Q: The target is a Rieske 2Fe-2S domain-containing protein from Paraburkholderia, and the binder is a nanobody.

Target sequence: MAAGTKDDDGCSPPSGRDAPSNAPQSAPWVDVMDADDLWIGDMIEAQTVVGPLLLVNIDGSVHAYENRCPHKGGRLSEGEFVNGVIVCPNHRWEFCAHSGRGINPAGAQLNRYAVQIVDGRILIAARTP

Starting nanobody: QVQLVESGGGLVQAGGSLRLSCAASESKGSIISTGWFRQAPGPEREFVATIQNIGDATYYRNSVKGRFTISRDNAKNTVYLQMNNMKPEDTAVYYCAAKVRLSGKVSKVKTYWGQGTQVTVSS

Structure prediction before any mutation:
Amino acid sequence: MAAGTKDDDGCSPPSGRDAPSNAPQSAPWVDVMDADDLWIGDMIEAQTVVGPLLLVNIDGSVHAYENRCPHKGGRLSEGEFVNGVIVCPNHRWEFCAHSGRGINPAGAQLNRYAVQIVDGRILIAARTP
Amino acid sequence: QVQLVESGGGLVQAGGSLRLSCAASESKGSIISTGWFRQAPGPEREFVATIQNIGDATYYRNSVKGRFTISRDNAKNTVYLQMNNMKPEDTAVYYCAAKVRLSGKVSKVKTYWGQGTQVTVSS
Repeated sequence: MAAGTKDDDGCSPPSGRDAPSNAPQSAPWVDVMDADDLWIGDMIEAQTVVGPLLLVNIDGSVHAYENRCPHKGGRLSEGEFVNGVIVCPNHRWEFCAHSGRGINPAGAQLNRYAVQIVDGRILIAARTP
Repeated sequence: QVQLVESGGGLVQAGGSLRLSCAASESKGSIISTGWFRQAPGPEREFVATIQNIGDATYYRNSVKGRFTISRDNAKNTVYLQMNNMKPEDTAVYYCAAKVRLSGKVSKVKTYWGQGTQVTVSS
């Protein structure tokens, strides 16, 4: 049951919850920012040793992607983040914030980083598991 | 740099309503998001509601969904929190906060906080 028509456009929260089993020991973890500084509904850029990241907070669940639209490199952090959908500011490509999967157009995929929160800090794996 | 002034707090009976206002001063940066947070006796300030400047998406703590509404009036540079059907557990100091993207070569985001306004819900 969706509260709105956008809740299930192929962009539902995964069961199993971002697999906390994102093999967290497969890569060094990079400290990104204080978790309290990323509010529910925020989409912000963070600069890290792996480059610019896009961080989103969906109802307390933090997801990290490369902050670059695969279309033409637009800065996703300058676009919209509404109801779990990331919209690129340049050509309005849409991505599911839960998975990074393209919605419109389908078939695109954001580069995703594994995330964990330790002692109030957001960490990302330097490489996806 | 950004000054946030809360108003609208006070004493209300359980089941009643209050509306909080958060007026933001002009700033060099742009506001990305604005939110309301609250602190009851105890160490932690808790999220209540946020609103994004682009797209006007709103987000709520589960315990206030359906009772509280956050909204923005761009002409007045003010964000509101309408609090209906209030309960004693809503008693807290309510703080407005804004995330501001500061201008410059590299985008930087800084959070500014208001001074807080007391809300007390009597049973």

How does this design sit?

A: All structures and binding outcomes here are computed, not measured, and numbering runs sequentially along each chain. The nanobody's F37, T50, A97, K99 and T111 surround the target's loop residue W39. Its S33 and Q52 hydrogen-bond to D42 on the adjoining strand, while Y59 lies against I40 and G41.

Q: Trial 1 is Q52T/A97I. The binder's Q52, in CDR2, hydrogen-bonds to the target's D42 and G41 backbone; A97, in CDR3, rests against W39. Would this variant lose grip?

A: Yes, its predicted grip loosens sharply, and no reliable pose emerges. Threonine may be too short for glutamine's bonds, or isoleucine may crowd W39.

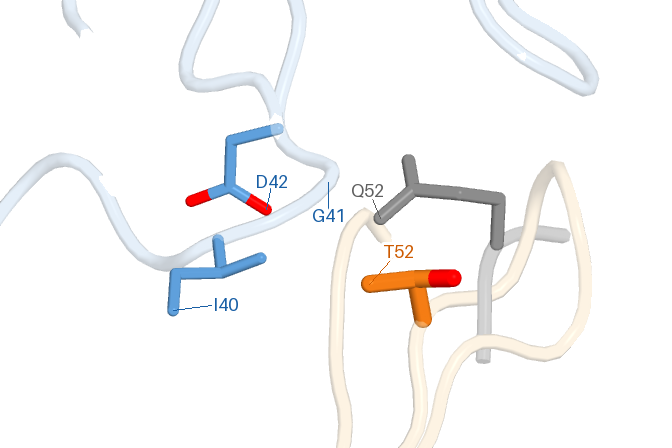
Q52T beside target I40, G41 and D42, with the old side chain gray, the new one orange and target residues blue. In every panel, a dashed line is a polar contact in that particular model; some don't hold up in repeat predictions, and the text doesn't count them.

Q: Trial 2 is K105R/T111I, both in CDR3. K105 has no lasting target contact, and T111 meets W39. In which direction does this push binding?

A: Nowhere much; predicted binding stays put. R105 finds no partner either. I111 touches D37 as well as W39, without a clear benefit here.

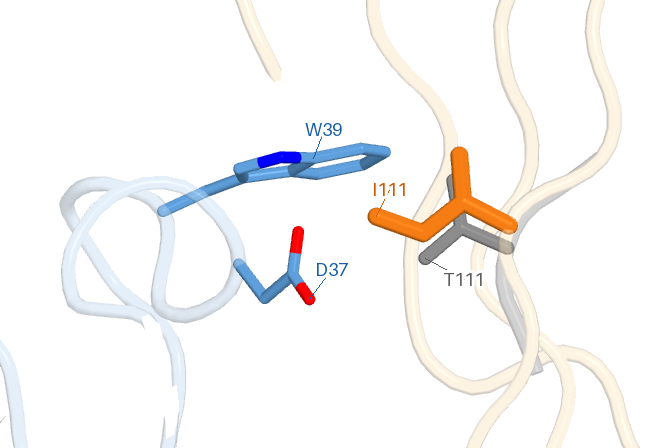
T111I with target D37 and W39.

Q: Trial 3 is S33N/Y59Q. S33, in CDR1, bonds to D42, and Y59, in CDR2, covers I40 and G41. Say whether this raises binding.

A: It doesn't; predicted binding falls steeply, and the pose is uncertain. Asparagine may fit poorly in serine's place, and glutamine lacks tyrosine's flat packing surface. Either could be responsible.

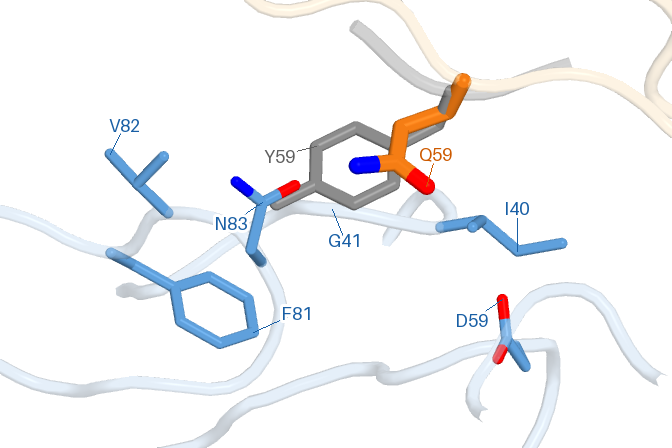
Y59Q with target I40, G41, D59 and F81 to N83.

Q: Trial 4 is T34N/Y59R. T34, in CDR1, only grazes W39, while Y59 lies on I40 and G41. True or false: this binds less tightly than the current lead, still the starting design.

A: True, far less tightly in the prediction, with no dependable pose. Losing the aromatic ring is again a plausible cause, though T34N could also disturb CDR1.

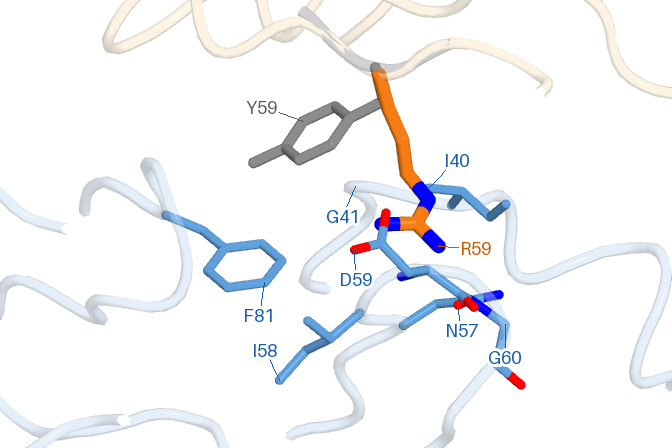
Y59R overlaid on the earlier design's pose, with target I40, G41, N57 to G60 and F81.

Q: Trial 5 is Q52R/S107P. Q52 bonds to G41 and D42, and S107, in CDR3, brushes E45. Would this variant lose grip?

A: No, its predicted grip tightens, and it becomes the current lead. R52 hydrogen-bonds to the backbone of the target's M43, S77 and G79 and lies against M43 and F81. Arginine's reach and multiple donors suit backbone carbonyls, so it probably contributes more than P107, which only skims E45 and Q47. Both carry forward.

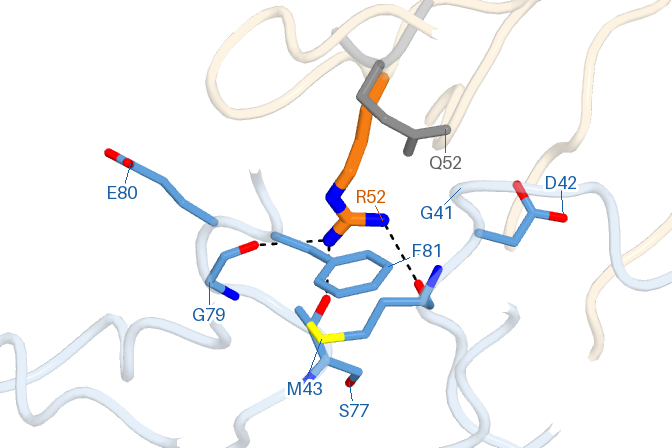
Q52R with target G41 to M43, S77 and G79 to F81.

Q: Trial 6 is S33A/A57P. S33 bonds to D42, and A57, in CDR2, touches V82. Which way does binding move?

A: Sharply downward, as modelled. A33 touches W39 but cannot bond to D42, and P57 leaves V82. The binder's R52 loses G79 and F81, and its I54 loses E80, although T111 gains a bond to D37. CDR2 seems to loosen its hold.

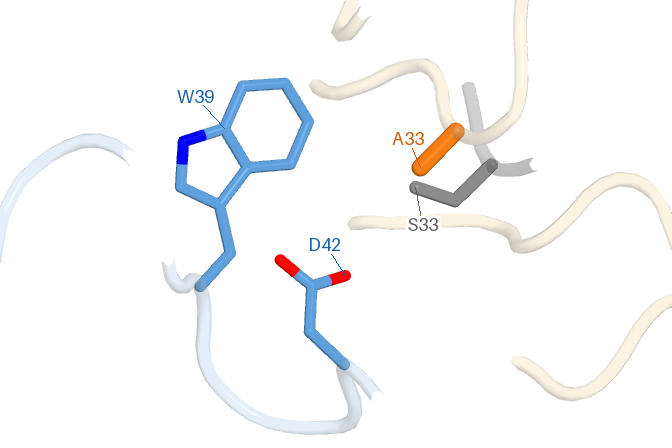
S33A with target W39 and D42.

Q: Trial 7 is S33A/G55L. Besides S33's bond to D42, this involves G55, a CDR2 residue just grazing E80. Does it raise binding?

A: It doesn't; it lowers predicted binding. L55 settles against E80, A33 meets W39, and T111 bonds to D37, but R52 and I54 lose the same contacts as before. That repetition suggests the serine hydroxyl helps position CDR2.

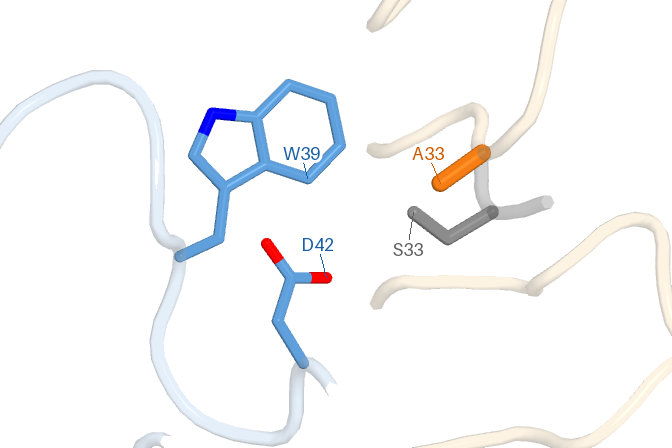
S33A beside target W39 and D42.

Q: Trial 8 is R101L/V109Y, in CDR3. In the current lead, R101 forms a salt bridge with the target's E45 but sits near its like-charged R75. V109 brushes I44 and E45. True or false: binding weakens.

A: False; predicted binding is roughly equal. L101 has no lasting contact, while Y109 lies on I44 and bonds to the E45 backbone. The binder's F47 and P107 pick up I40 and E45, respectively. These gains may offset the lost bridge, or nearby R75 may have limited its value.

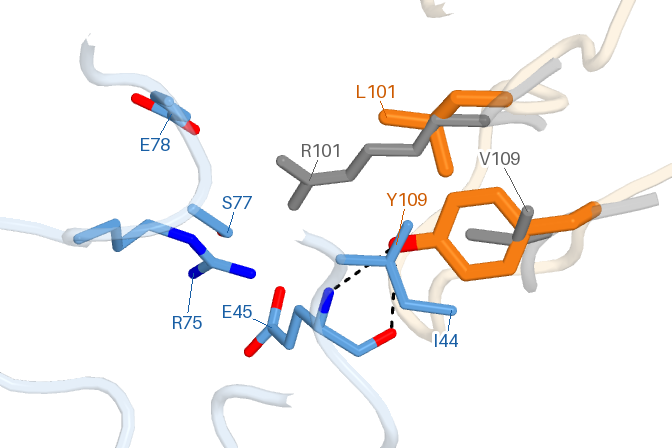
V109Y and R101L with target I44, E45, R75, S77 and E78.

Q: Trial 9 is S33L/R101K. S33 bonds to D42, and R101 pairs with E45. Would the grip loosen?

A: Yes, the predicted loss is large. L33 presses on W39 and D42 without a hydrogen bond, and K101 pairs with E78 instead. R52 gives up M43 and G79 and bonds to the G41 backbone. Leucine's bulk beside a carboxylate may upset this arrangement.

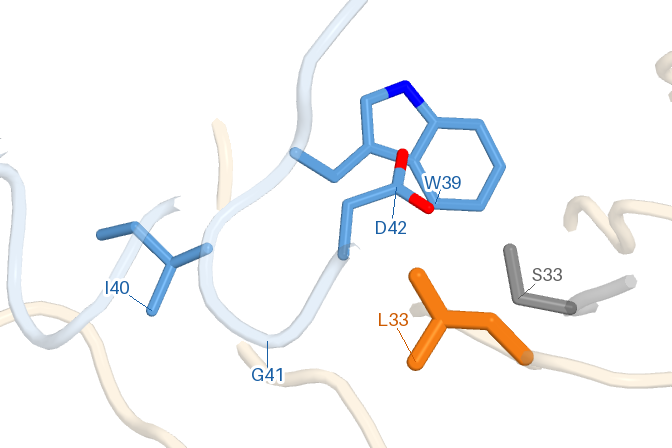
S33L with target W39 to D42.

Q: Trial 10 is I32Y/G35Q, in CDR1. I32 lightly touches M43, and G35 lightly touches W39. In which direction does this push binding?

A: Steeply downward in the prediction, with no trustworthy pose. Both side chains grow, and glutamine may fill space that W39 needs, but that is only an inference.

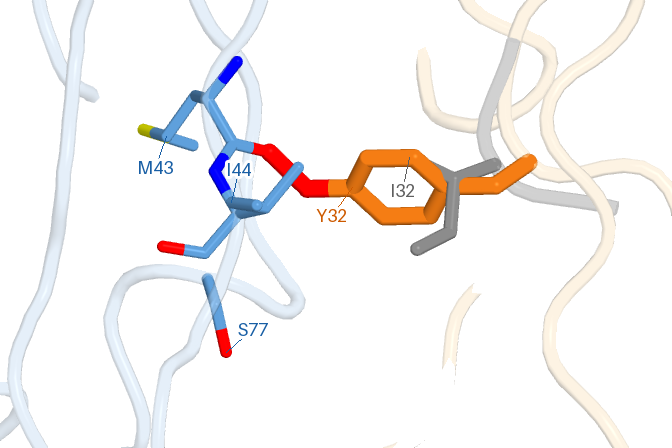
I32Y with target M43, I44 and S77.

Q: Trial 11 is R52Q/I54K, in CDR2. R52 bonds to the M43, S77 and G79 backbone, and I54 rests on E80. Say whether this raises binding.

A: It doesn't; predicted binding drops. Q52 returns to G41 and D42. K54 only skims E78, G79 and E80 and forms no salt bridge, so positive charge near acidic residues apparently cannot replace the lost contacts.

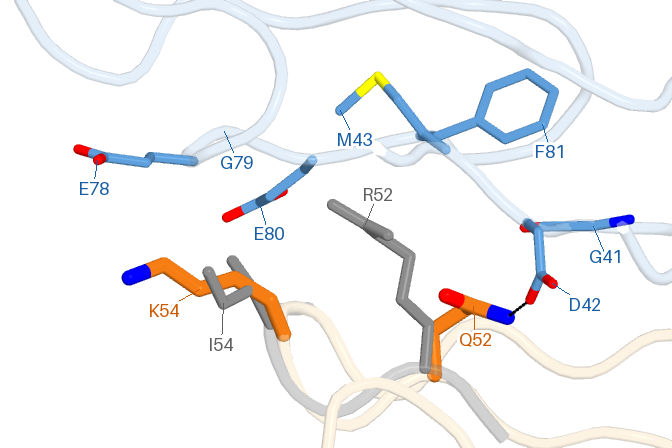
R52Q and I54K with target G41 to M43 and E78 to F81.

Q: Trial 12 is T34I/Y59D. T34 grazes W39, and Y59 covers I40 and G41. True or false: this binds less tightly than the current lead.

A: True, it is predicted to bind less tightly. I34 still only grazes W39. The binder's new D59 keeps I40, loses G41 and sits near the target's own D59. Reduced packing and charge repulsion are likely costs.

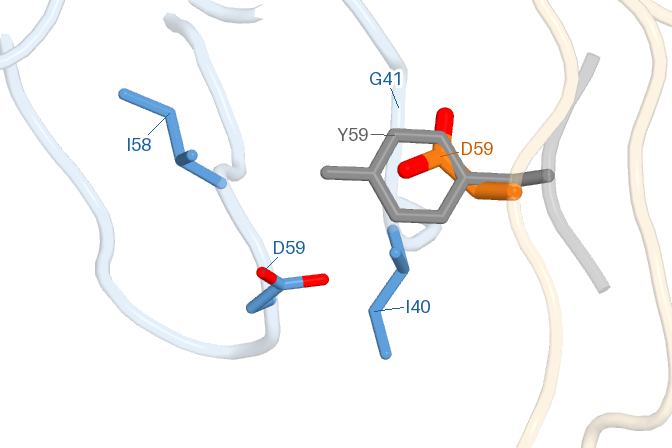
Binder Y59D with target I40, G41, I58 and D59.

Q: Trial 13 is R52Q/V109F. R52 reaches M43, S77, G79 and F81, while V109 brushes I44 and E45. Would this variant lose grip?

A: Yes, its modelled grip loosens. F109 lies against I44, but Q52 falls back to G41 and D42, and I54 loses E80. The ring seems unable to compensate for arginine's backbone bonds.

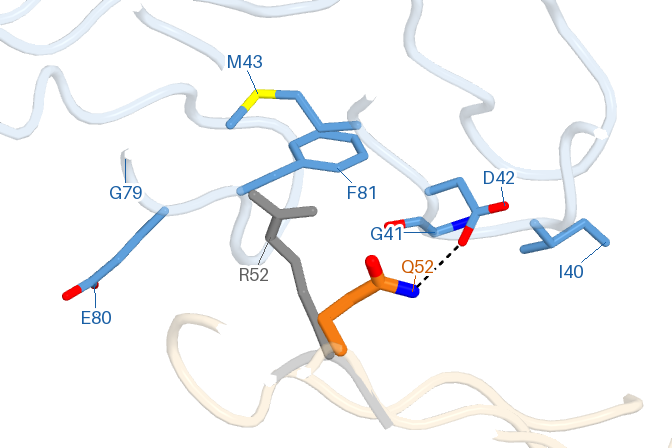
R52Q with target I40 to M43 and G79 to F81.

Q: Trial 14 is S33N/T50Y. S33 bonds to D42, and T50, in CDR2, sits against W39. Which way does binding go?

A: Far downward, as computed. N33 keeps the D42 bond, and Y50 contacts W39 and I40, bonding to the latter's backbone. However, the pose shifts: T111 bonds to D36 and D37, while R52 loses M43 and G79. The larger residues probably nudge the nanobody out of place.

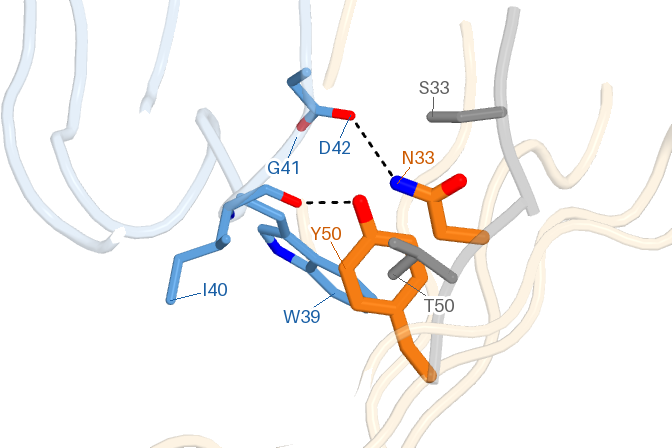
T50Y and S33N with target W39 to D42.

Q: Trial 15 is V106S/V109F, in CDR3. V106 rests on Q47, and V109 skims I44 and E45. Does this raise binding?

A: It doesn't; predicted binding is flat. F109 spreads across M33, D37 and I44, while S106 lets go of Q47. The gain and loss may cancel.

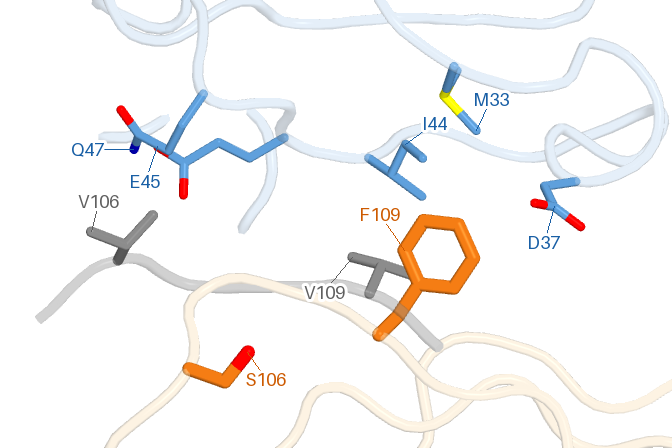
V109F and V106S with target M33, D37, I44, E45 and Q47.

Q: Trial 16 is R52Q/R101K. R52 holds the backbone at M43, S77 and G79, and R101 pairs with E45. True or false: binding weakens.

A: True, predicted binding is weaker. Q52 touches G41 and bonds to D42, and K101 switches to E78. Since removing R101 was tolerated in trial 8, losing R52 is the likelier cause.

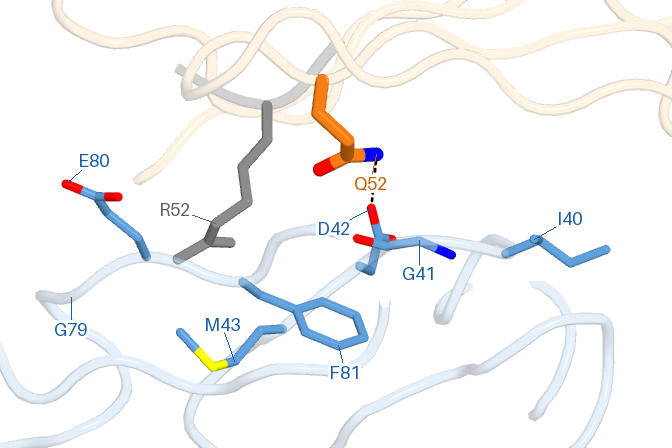
R52Q beside target I40 to M43 and G79 to F81.

Q: Trial 17 is V109F/T111I. V109 lightly touches I44 and E45, and T111 meets W39. Would this variant lose grip?

A: No, its predicted grip tightens, making it the current lead. F109 covers M33, D37 and I44, and I111 lies on D37 and W39. The binder's F47 gains I40 and P107 gains E45, though K99 no longer packs against D42. Neither mutation improved the lead with other partners, so together they may form a more continuous nonpolar surface. Both carry forward.

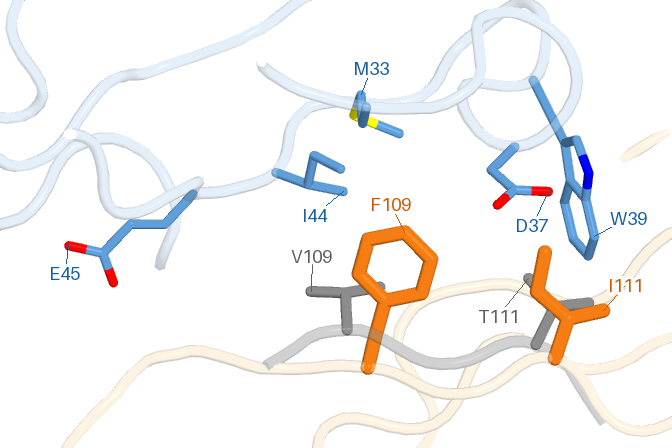
V109F and T111I with target M33, D37, W39, I44 and E45.

Q: Trial 18 is S33A/R52Q. S33 now touches W39 as well as bonding to D42, and R52 retains its backbone bonds. In which direction does this push binding?

A: Downward, in the prediction. A33 keeps only W39, Q52 bonds only to D42, and I54 loses E78. The new CDR3 packing apparently cannot make up for the missing hydrogen bonds.

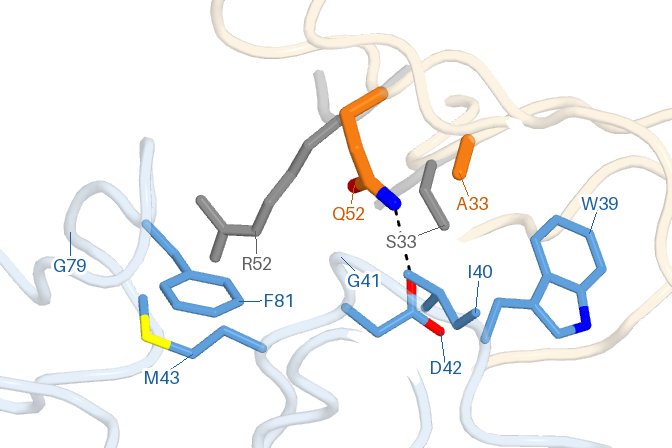
R52Q and S33A with target W39 to M43, G79 and F81.

Q: Which design is best overall?

A: The trial 17 design, carrying Q52R/S107P/V109F/T111I. It is predicted to bind far better than the start, with a confidently modelled interface.

Final sequence: QVQLVESGGGLVQAGGSLRLSCAASESKGSIISTGWFRQAPGPEREFVATIRNIGDATYYRNSVKGRFTISRDNAKNTVYLQMNNMKPEDTAVYYCAAKVRLSGKVPKFKIYWGQGTQVTVSS

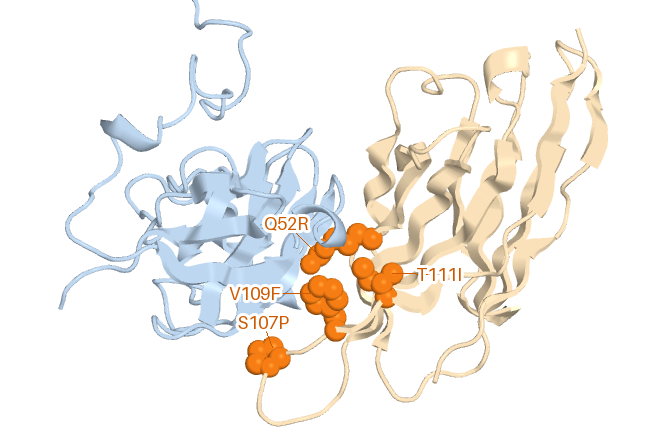
The final complex, with the target pale blue, the binder pale orange and side chains that differ from the start as orange spheres.

Q: What does this target want from a binder?

A: The predictions favor enclosing the target's W39 with the binder's F37, T50, A97, K99 and I111, while F47 and Y59 cover I40. The target's D42 suits polar partners: a small hydroxyl from S33 and a salt bridge from K99. At binder position 52, they favor arginine, long enough to bond to the target backbone at M43, S77 and G79. In CDR3, they favor aromatic F109 together with nonpolar I111, spanning the target's M33, D37, W39 and I44. Binder positions 101 and 105 appear more tolerant.

They disfavor replacing S33, shortening R52 to glutamine, or trading Y59 for a polar or charged residue, including an acid beside the target's D59. Added bulk at binder positions 35, 50 or 97, close to W39, also accompanies large predicted losses. Because every mutation comes with a partner, these preferences for individual positions remain inferences.